Nanobody substitutions against a Desulfobacterales UPF0235 protein

A proline in a loop just past the end of a helix was the landmark of this site on ENT25_14360, a UPF0235 protein from a Desulfobacterales bacterium. The binder was a nanobody, and each candidate was built on and compared with the best design so far, the incumbent. All structures and binding effects here were inferred by computation, and none was observed experimentally.

Target sequence, possibly a single domain: METEALIRVKVTPRSSKNRIAGKEKGVYRVKVTSAPVEGKANDALIALLAEELGVPKRDIEVVSGKTGRLKRVRIRGMSEVAVTQVLDAKSQEQKARS

Starting nanobody: QVQLVESGGGLVQAGGSLRLSCAASERTSSNGAMGWFRQAPGKEREFVAAIFGSGVLTDYADSVKGRFTISRDNNKNTISLQMNSLKPEDTAVYYCAAGKYWYRLRDPNRVEHWGQGTQVTVSS

Computed backbone of the complex, before any changes:
Amino acid sequence: METEALIRVKVTPRSSKNRIAGKEKGVYRVKVTSAPVEGKANDALIALLAEELGVPKRDIEVVSGKTGRLKRVRIRGMSEVAVTQVLDAKSQEQKARS
Amino acid sequence: QVQLVESGGGLVQAGGSLRLSCAASERTSSNGAMGWFRQAPGKEREFVAAIFGSGVLTDYADSVKGRFTISRDNNKNTISLQMNSLKPEDTAVYYCAAGKYWYRLRDPNRVEHWGQGTQVTVSS
């Protein structure tokens, strides 16, 4: 109920697939296939995070940077420690492939 | 429809070990979180352990911490529960459990899929 996480992401639109691409200086690099218009990048980001974290979309909100590439995202229902453990693991998988 | 099949139950003396396995019939988003519950006769089903994703998140009931270890295989369709230092009070039917959301796996009323159960009996 009161458990939540706040993370920072940098979104790259028009990529070949949706994925967590890495982490630099505490900011997760996220690639999405959508165009950067009409909130589609934010929707793709929310859907990706919901799937990766096992959290409903309604519990994920972009709280700043809605029109920019650098965003702050709130996740309800998971602690920041748990969220970063999952996303760090995904970032290391993708980094090893690049 | 996801089906969960447990194996590895049996009879063991106190202080002994057993390893349970649970195989899911398919990999879906509805089994991203998997775990174990147990139920002794006349008692309610209780949480034992859970694992999420590739195994980066794990959780244990206080009564089994340090003695039980949950793990997940490379294809993520199978989980295991290594049970060491077994006690008579660990005697129960052990049920594999699965669901989409990590934070719901501690609540048996929120589990989306159950296995048939496997009996573990620990003699004194």
């Amino acid at each position: 109920m009161e458990t939540e996480a706040l993370i920072r992401v940098k979104v790259t639109p028009r990529s070949s697939k949706n994925r967590i691409a890495g982490k630099e200086k505490g900011v997760y690099r996220v690639k999405v296939t959508s165009a950067p218009v009409e909130g589609k990048a934010n929707d793709a980001l929310i859907a990706l995070l919901a799937e990766e974290l096992g959290v409903p979309k309604r519990d994920i909100e972009v709280v700043s940077g809605k029109t920019g590439r650098l965003k702050r995202v709130r996740i309800r229902g998971m602690s920041e420690v748990a969220v970063t453990q999952v996303l760090d693991a995904k970032s290391q998988e993708q980094k090893a492939r690049s | 429809q996801v089906q969960l099949v447990e194996s590895g139950g049996g009879l063991v003396q106190a202080g002994g070990s057993l390893r349970l396995s649970c195989a899911a019939s398919e990999r879906t988003s509805s089994n991203g979180a998997m775990g174990w519950f147990r139920q002794a006769p006349g008692k309610e089903r209780e949480f034992v352990a859970a694992i999420f994703g590739s195994g980066v998140l794990t959780d244990y009931a206080d009564s089994v911490k340090g003695r039980f270890t949950i793990s997940r295989d490379n294809n993520k369709n199978t989980i295991s529960l290594q049970m060491n230092s077994l006690k008579p009070e660990d005697t129960a039917v052990y049920y594999c459990a699965a669901g989409k959301y990590w934070y719901r796996l501690r609540d048996p009323n929120r589990v989306e899929h159950w296995g048939q159960g496997t009996q573990v009996t620990v003699s004194s």

Numbering runs sequentially along each chain, without an antibody scheme. That proline, the target's Pro56, initially lay against Tyr101 and Tyr103 of the binder's CDR3, and Tyr101 also covered target Gly54 and Val55. In CDR2, binder Phe52 met target Leu53, Gly54 and Val86, while binder Val56 and Leu57 rested on the target helix carrying Ala82, Gln85 and Val86. Binder Arg104 and framework Lys76 sat near like charges, the target's Arg58 and Lys90 respectively.

F52Y+Y103E was predicted to diminish binding. The candidate could not be placed reliably, so its new contacts were unknown. A hydroxyl on binder Phe52 may have been awkward beside target Leu53 and Val86, or glutamate may have been a poor replacement for the ring on target Pro56. The two effects could not be separated.

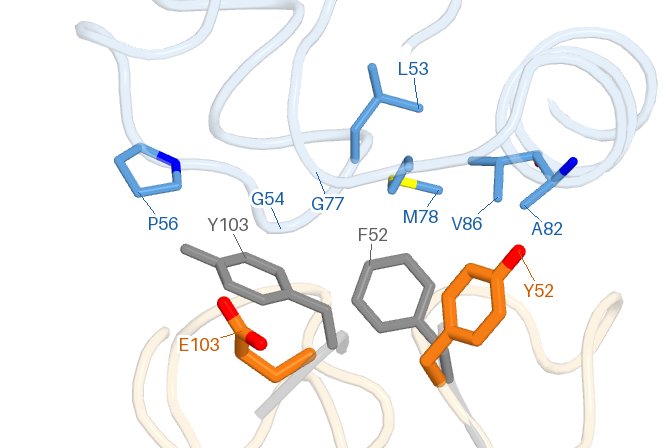
F52Y+Y103E laid onto the earlier design's pose near target Leu53, Pro56 and Val86, with old side chains gray, new ones orange and target residues blue. Throughout, dashed lines are the polar contacts of just the one model drawn; only those that persist from model to model count as bonds in the text.

Y103R left predicted binding about the same. Binder Tyr103 had leaned on target Pro56, whereas the arginine lay against target Gly77 and hydrogen-bonded to its backbone. One contact seemingly paid for the other, and the starting design remained the incumbent.

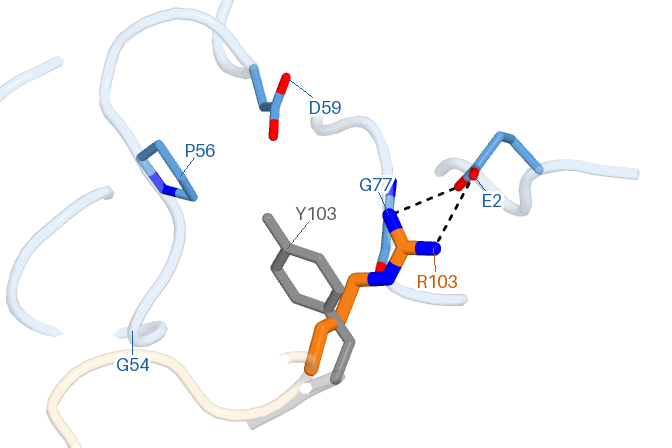
Y103R with target Pro56, Asp59 and Gly77.

V56W+Y103I was predicted to weaken binding. Binder Val56 had fitted against target Gln85 and Val86, and Tyr103 against target Pro56, but no dependable arrangement emerged for their replacements. Tryptophan may have been too bulky against the helix, although the branched isoleucine could equally have been responsible.

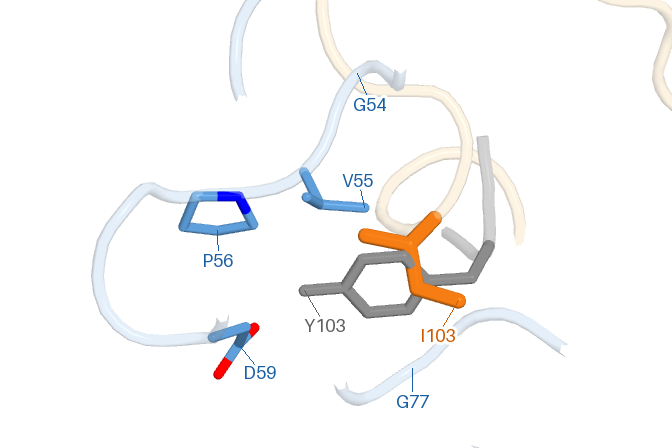
Y103I beside target Val55, Pro56 and Gly77.

With S29D+L57R, predicted binding fell, and the docking became uncertain. Binder Ser29 in CDR1 had only grazed target Glu51, so aspartate risked bringing two acids together. Arginine put a charge where binder Leu57 had made nonpolar contact with target Ala82, Gln85 and Val86. Either could have hurt.

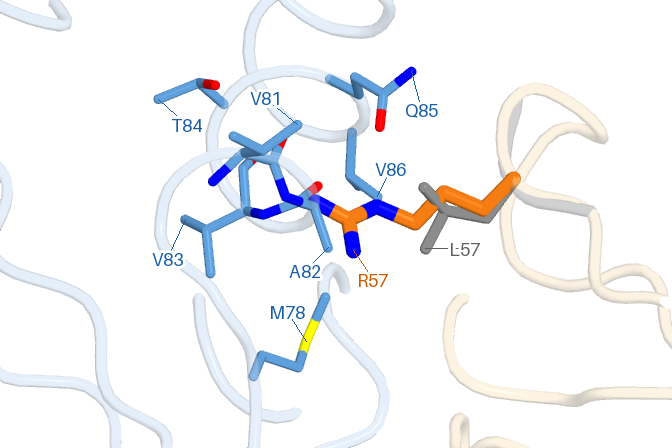
L57R laid onto the earlier design's pose, with target Ala82, Gln85 and Val86.

L57I was predicted to diminish binding too. The binder leucine's fit against target Ala82, Gln85 and Val86 gave way to an unresolved pose. Isoleucine has the same size and similar hydrophobicity but branches nearer the backbone, which suggested that this patch was sensitive to shape.

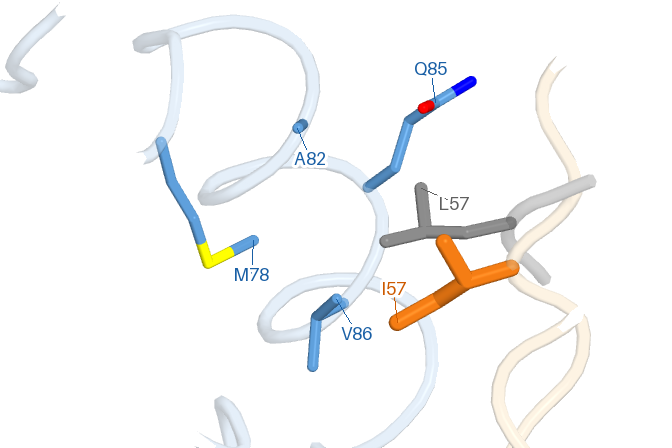
L57I with target Met78, Ala82, Gln85 and Val86.

R104Y+R110K was predicted to boost binding and became the incumbent. Binder Arg104 in CDR3 had faced the positive charge of target Arg58. Tyrosine instead hydrogen-bonded to that arginine and lay against target Pro56, while binder Trp102 gained contact with target Met78. Neither residue at binder position 110 touched the target consistently. Relief of repulsion at 104 was therefore the likelier explanation, though it was not tested alone.

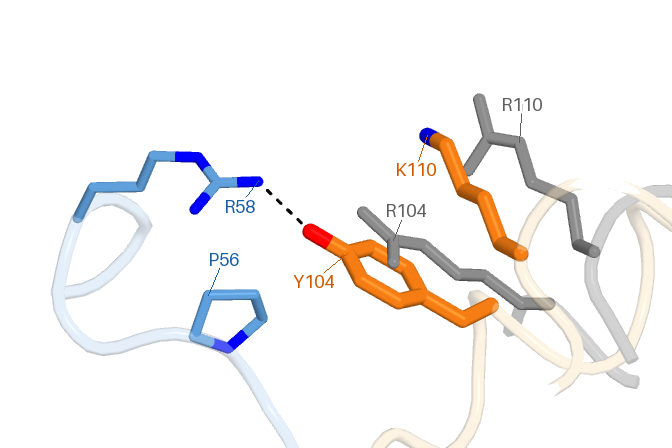
R104Y+R110K with target Pro56 and Arg58.

F52R lowered predicted binding. The binder's phenylalanine had covered target Leu53, Gly54 and Val86, and with arginine the model found no trustworthy placement. A long, positively charged side chain probably suited that largely nonpolar spot poorly, especially with target Lys90 nearby.

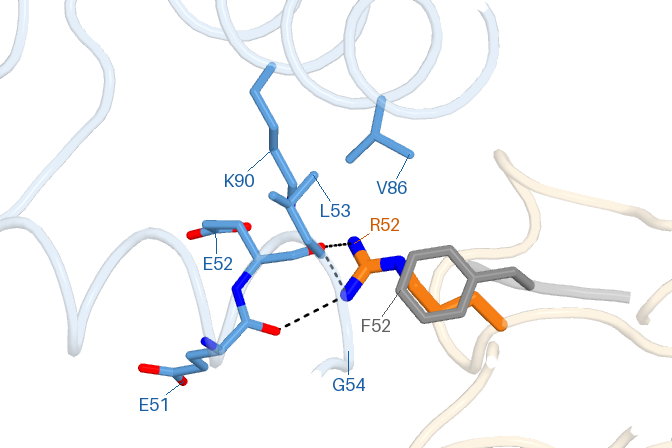
F52R among target Leu53, Gly54, Val86 and Lys90.

S30N+L57T+K100S+Y101W was predicted to diminish binding sharply. Binder Ser30 had made no lasting contact, and Lys100 had only brushed target Glu51 and Gly54. Binder Leu57 and Tyr101, however, had been seated on the target's helix and proline loop. Disturbing both could explain the size of the loss, but with several substitutions and no reliable pose, none could be singled out.

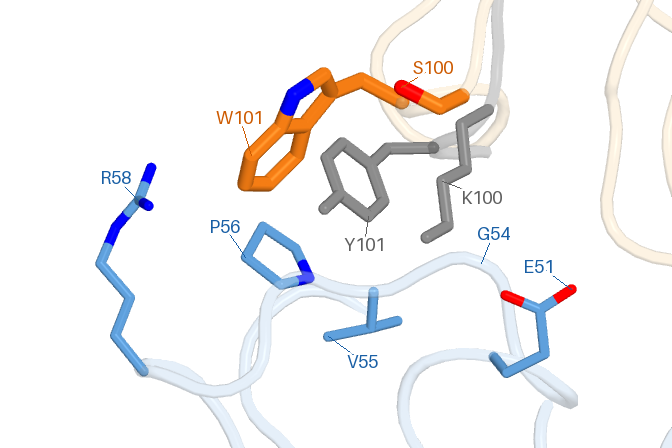
Y101W and K100S laid onto the earlier design's pose, near target Glu51, Gly54, Val55 and Pro56.

Y103H made little difference to predicted binding, and the incumbent stayed. In that design, binder Tyr103 touched target Pro56 and Gly77 and hydrogen-bonded to target Asp59. The smaller histidine kept only the Gly77 contact, so the tyrosine's other interactions apparently contributed little.

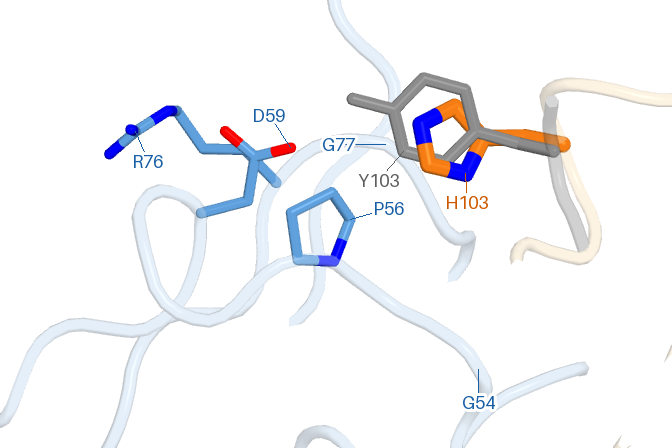
Y103H with target Pro56, Asp59 and Gly77.

S30L+N31K+F52Q+Y103N was predicted to boost binding, and all four substitutions were carried forward. Binder Gln52 exchanged the phenylalanine's nonpolar contacts for a hydrogen bond to the backbone of target Glu52. Binder Asn103 touched target Val55 in place of the tyrosine's partners. In CDR1, Lys31 lost the hydrogen bonds that Asn31 had made to the target's Glu51 backbone, Glu52 and Lys90, and position 30 still had no regular partner. With so much given up, the contacts did not readily explain the gain.

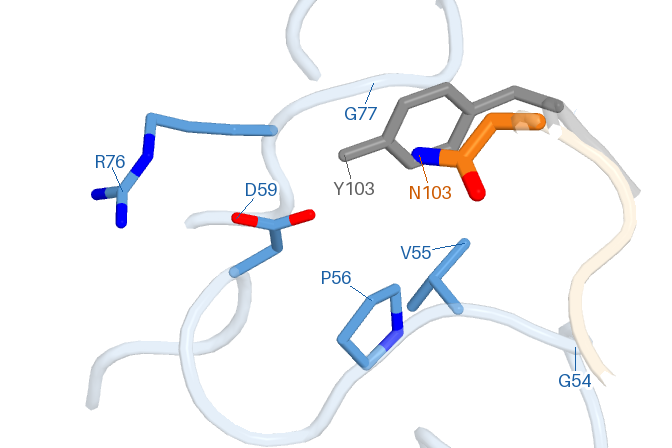
Y103N with target Val55, Pro56, Asp59 and Gly77.

A large drop in predicted binding followed L57F. Where binder Leu57 had nestled against target Ala82, Gln85 and Val86, phenylalanine left the complex without a well-defined pose. The rigid ring was presumably a poor fit, another sign that hydrophobicity alone was not enough here.

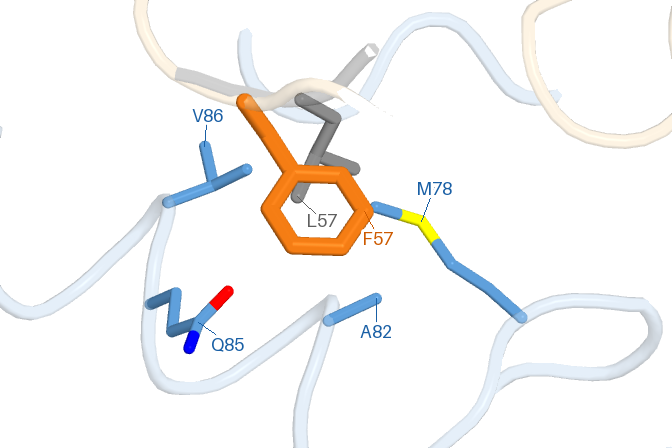
L57F against target Ala82, Gln85 and Val86.

Y101H was predicted to diminish binding. Histidine still reached target Val55 and Pro56 but lost the contact that binder Tyr101 had made with target Gly54. Glycine leaves the backbone exposed for a ring to lie on, and the smaller, more polar ring probably covered this stretch less well.

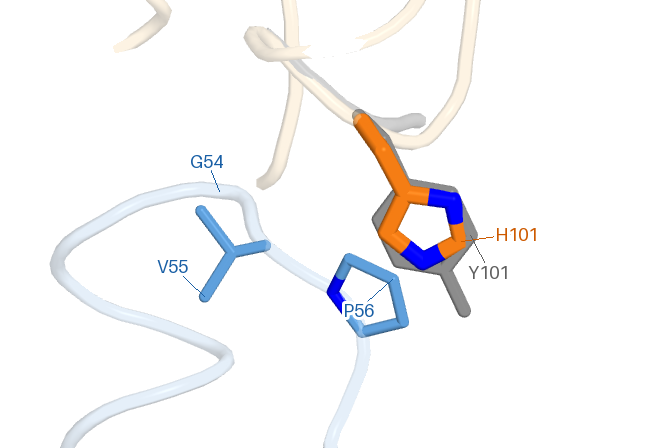
Y101H over target Gly54, Val55 and Pro56.

Predicted binding rose with K31G, which became the incumbent. Binder Lys31 had found no stable partner, despite the target's nearby glutamates. Glycine formed a hydrogen bond from its own backbone to that of target Glu51. Removing the side chain plausibly gave CDR1 the room or flexibility to approach the end of that helix.

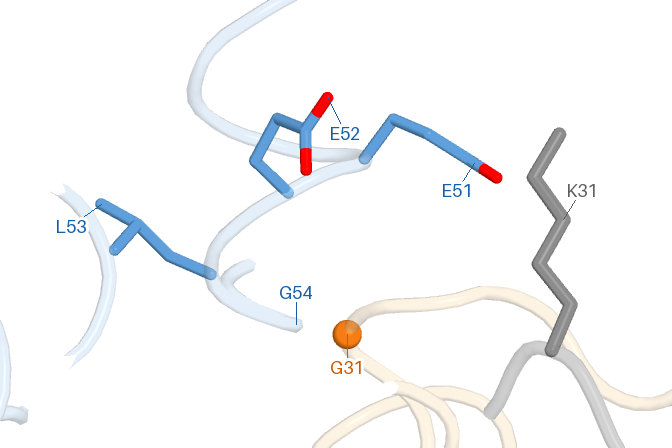
K31G near target Glu51 and Glu52, with the old binder laid onto the new pose.

L57N was predicted to reduce binding. The binder's asparagine touched target Ala82 and hydrogen-bonded to its backbone, but gave up the leucine's contacts with target Gln85 and Val86. Elsewhere, binder Asn103 gained a hydrogen bond to target Asp59, while binder Gly31 lost its bond to target Glu51. The new polar interactions apparently did not make up for those losses.

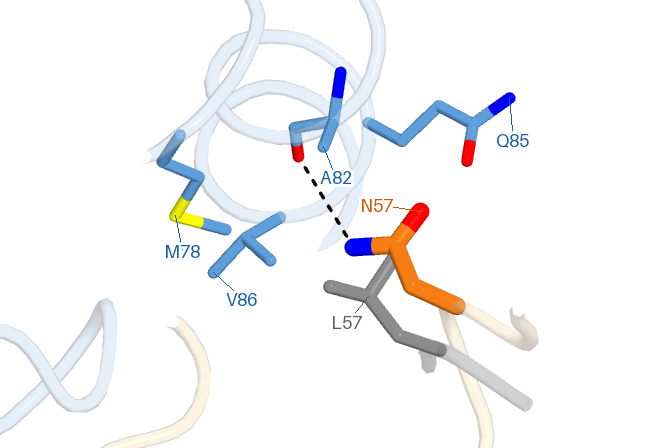
L57N with target Ala82, Gln85 and Val86.

S29D, now on its own, was predicted to diminish binding. The light touch of binder Ser29 on target Glu51 disappeared, consistent with repulsion between aspartate and glutamate. Binder Gln52 also shifted its hydrogen bond from the backbone of target Leu53, its partner in the incumbent, to that of target Glu52.

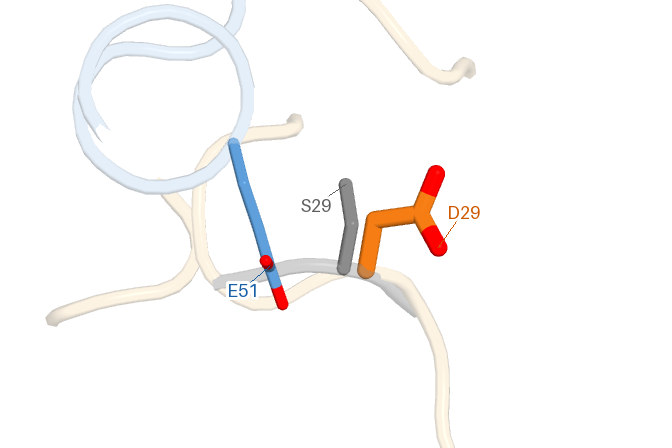
S29D beside target Glu51.

S54N was predicted to boost binding and was kept. Binder Ser54 in CDR2 had made no consistent contact, whereas the longer asparagine just reached target Glu52 and Val86. The amide may have begun to fill a gap between the two helices, although such faint contacts explained the gain only partly.

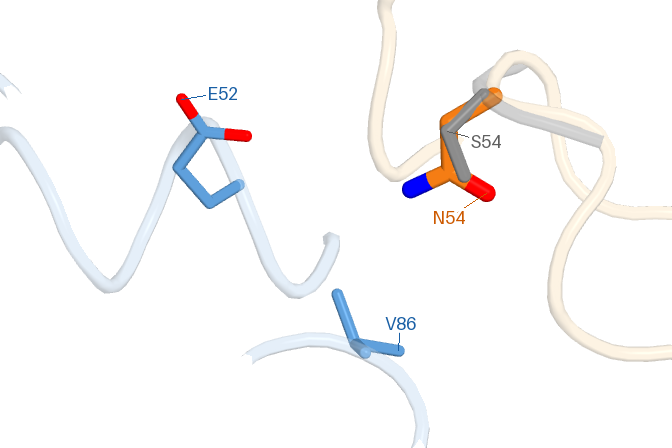
S54N with target Glu52 and Val86.

For N103R, the prediction was weaker binding. Binder Asn103 had by then settled against target Gly77, hydrogen-bonded to its backbone. Arginine still touched Gly77 and formed a salt bridge with target Asp59, but lost the backbone bond and approached the positive target Arg58. Binder Trp102 also lost contact with target Met78. Arginine had matched tyrosine here earlier, but against asparagine in this setting its costs seemed to outweigh the salt bridge.

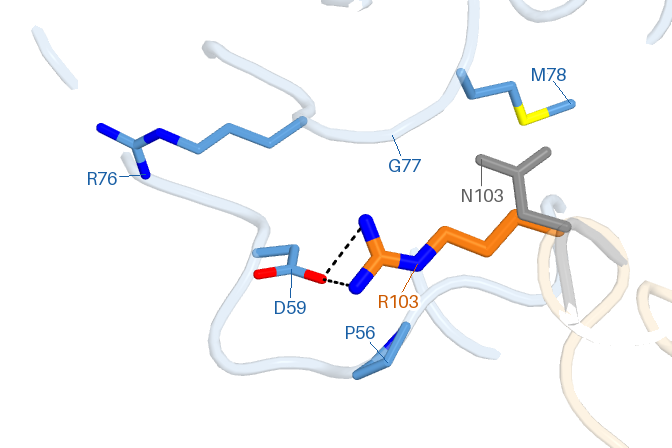
N103R with target Asp59, Gly77 and Met78.

K100R left predicted binding essentially unchanged and was not adopted. Both lysine and arginine at this CDR3 position only skimmed target Gly54. The substitution preserved the charge at a marginal contact, so there was probably little to gain or lose.

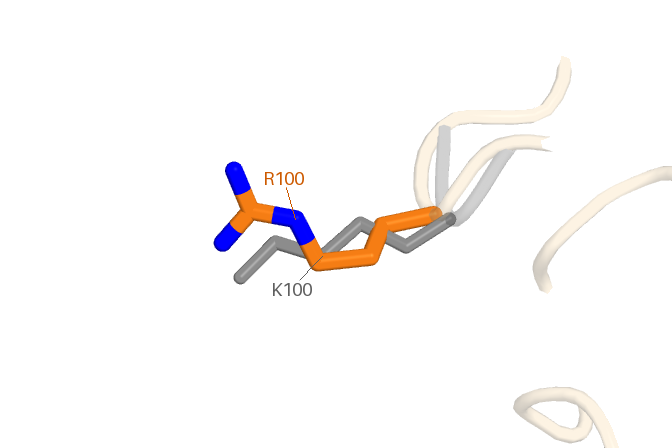
K100R, with no target residue close enough to be drawn.

L30S was predicted to boost binding and became the incumbent. Binder Leu30 had sat loosely beside target Glu51 and Glu52. Serine hydrogen-bonded to Glu51 through the binder backbone, and both touched and hydrogen-bonded to Glu52. A small hydroxyl plausibly suited these acids better than a greasy side chain. This restored the original serine, which had earlier lacked such contacts, so its value seemed to depend on the substitutions around it, perhaps Gly31.

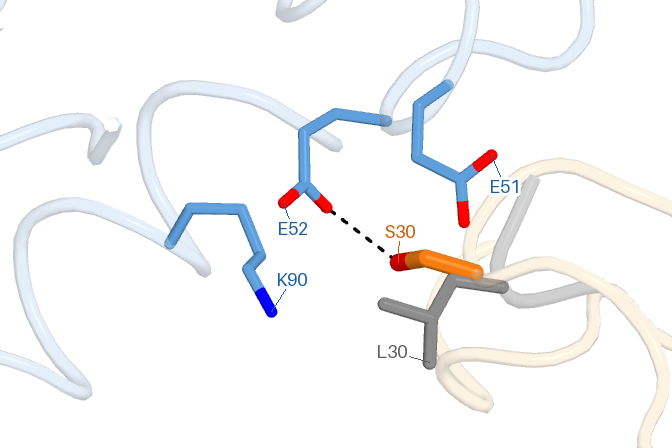
L30S with target Glu51, Glu52 and Lys90.

That candidate was the best overall, with a confidently modelled interface and far better predicted binding than the start. It carried N31G+F52Q+S54N+Y103N+R104Y+R110K.

Final nanobody: QVQLVESGGGLVQAGGSLRLSCAASERTSSGGAMGWFRQAPGKEREFVAAIQGNGVLTDYADSVKGRFTISRDNNKNTISLQMNSLKPEDTAVYYCAAGKYWNYLRDPNKVEHWGQGTQVTVSS

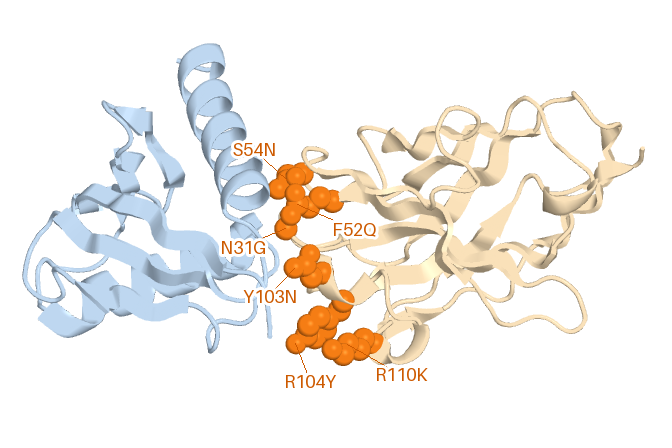
The whole final complex, with the target pale blue, the binder pale orange and side chains that differ from the start as orange spheres.

Taken together, the predictions favored two closely fitted nonpolar contacts. On the target helix, binder Leu57 covered Ala82, Gln85 and Val86, while binder Val56 met Gln85, Val86 and Ala89. Leucine beat isoleucine, phenylalanine and asparagine in direct comparisons. Across target Gly54, Val55 and Pro56, binder Tyr101 did better than histidine. Its neighbor Trp102, never varied, rested on target Met78 and shared a backbone hydrogen bond with target Gly54.

Around those contacts, the predictions favored small or neutral polar residues, often bonding to the target's backbone. Binder Ser30 and Gly31 engaged the target's acidic Glu51 and Glu52. Binder Gln52 and Asn54 bonded to the backbones of target Leu53 and Glu52 respectively, and binder Asn103 to that of target Gly77. Gln52 and Asn103 arrived in a group, as did Tyr104, which was not among the final design's firm contacts, so their separate contributions were less certain.

The predictions argued against changing the shape of binder Leu57, shrinking Tyr101, placing an acid at binder position 29 beside target Glu51, or using leucine and lysine at 30 and 31. They also disfavored arginine at binder position 52 and positive charge close to target Arg58, even when it came with a salt bridge to target Asp59.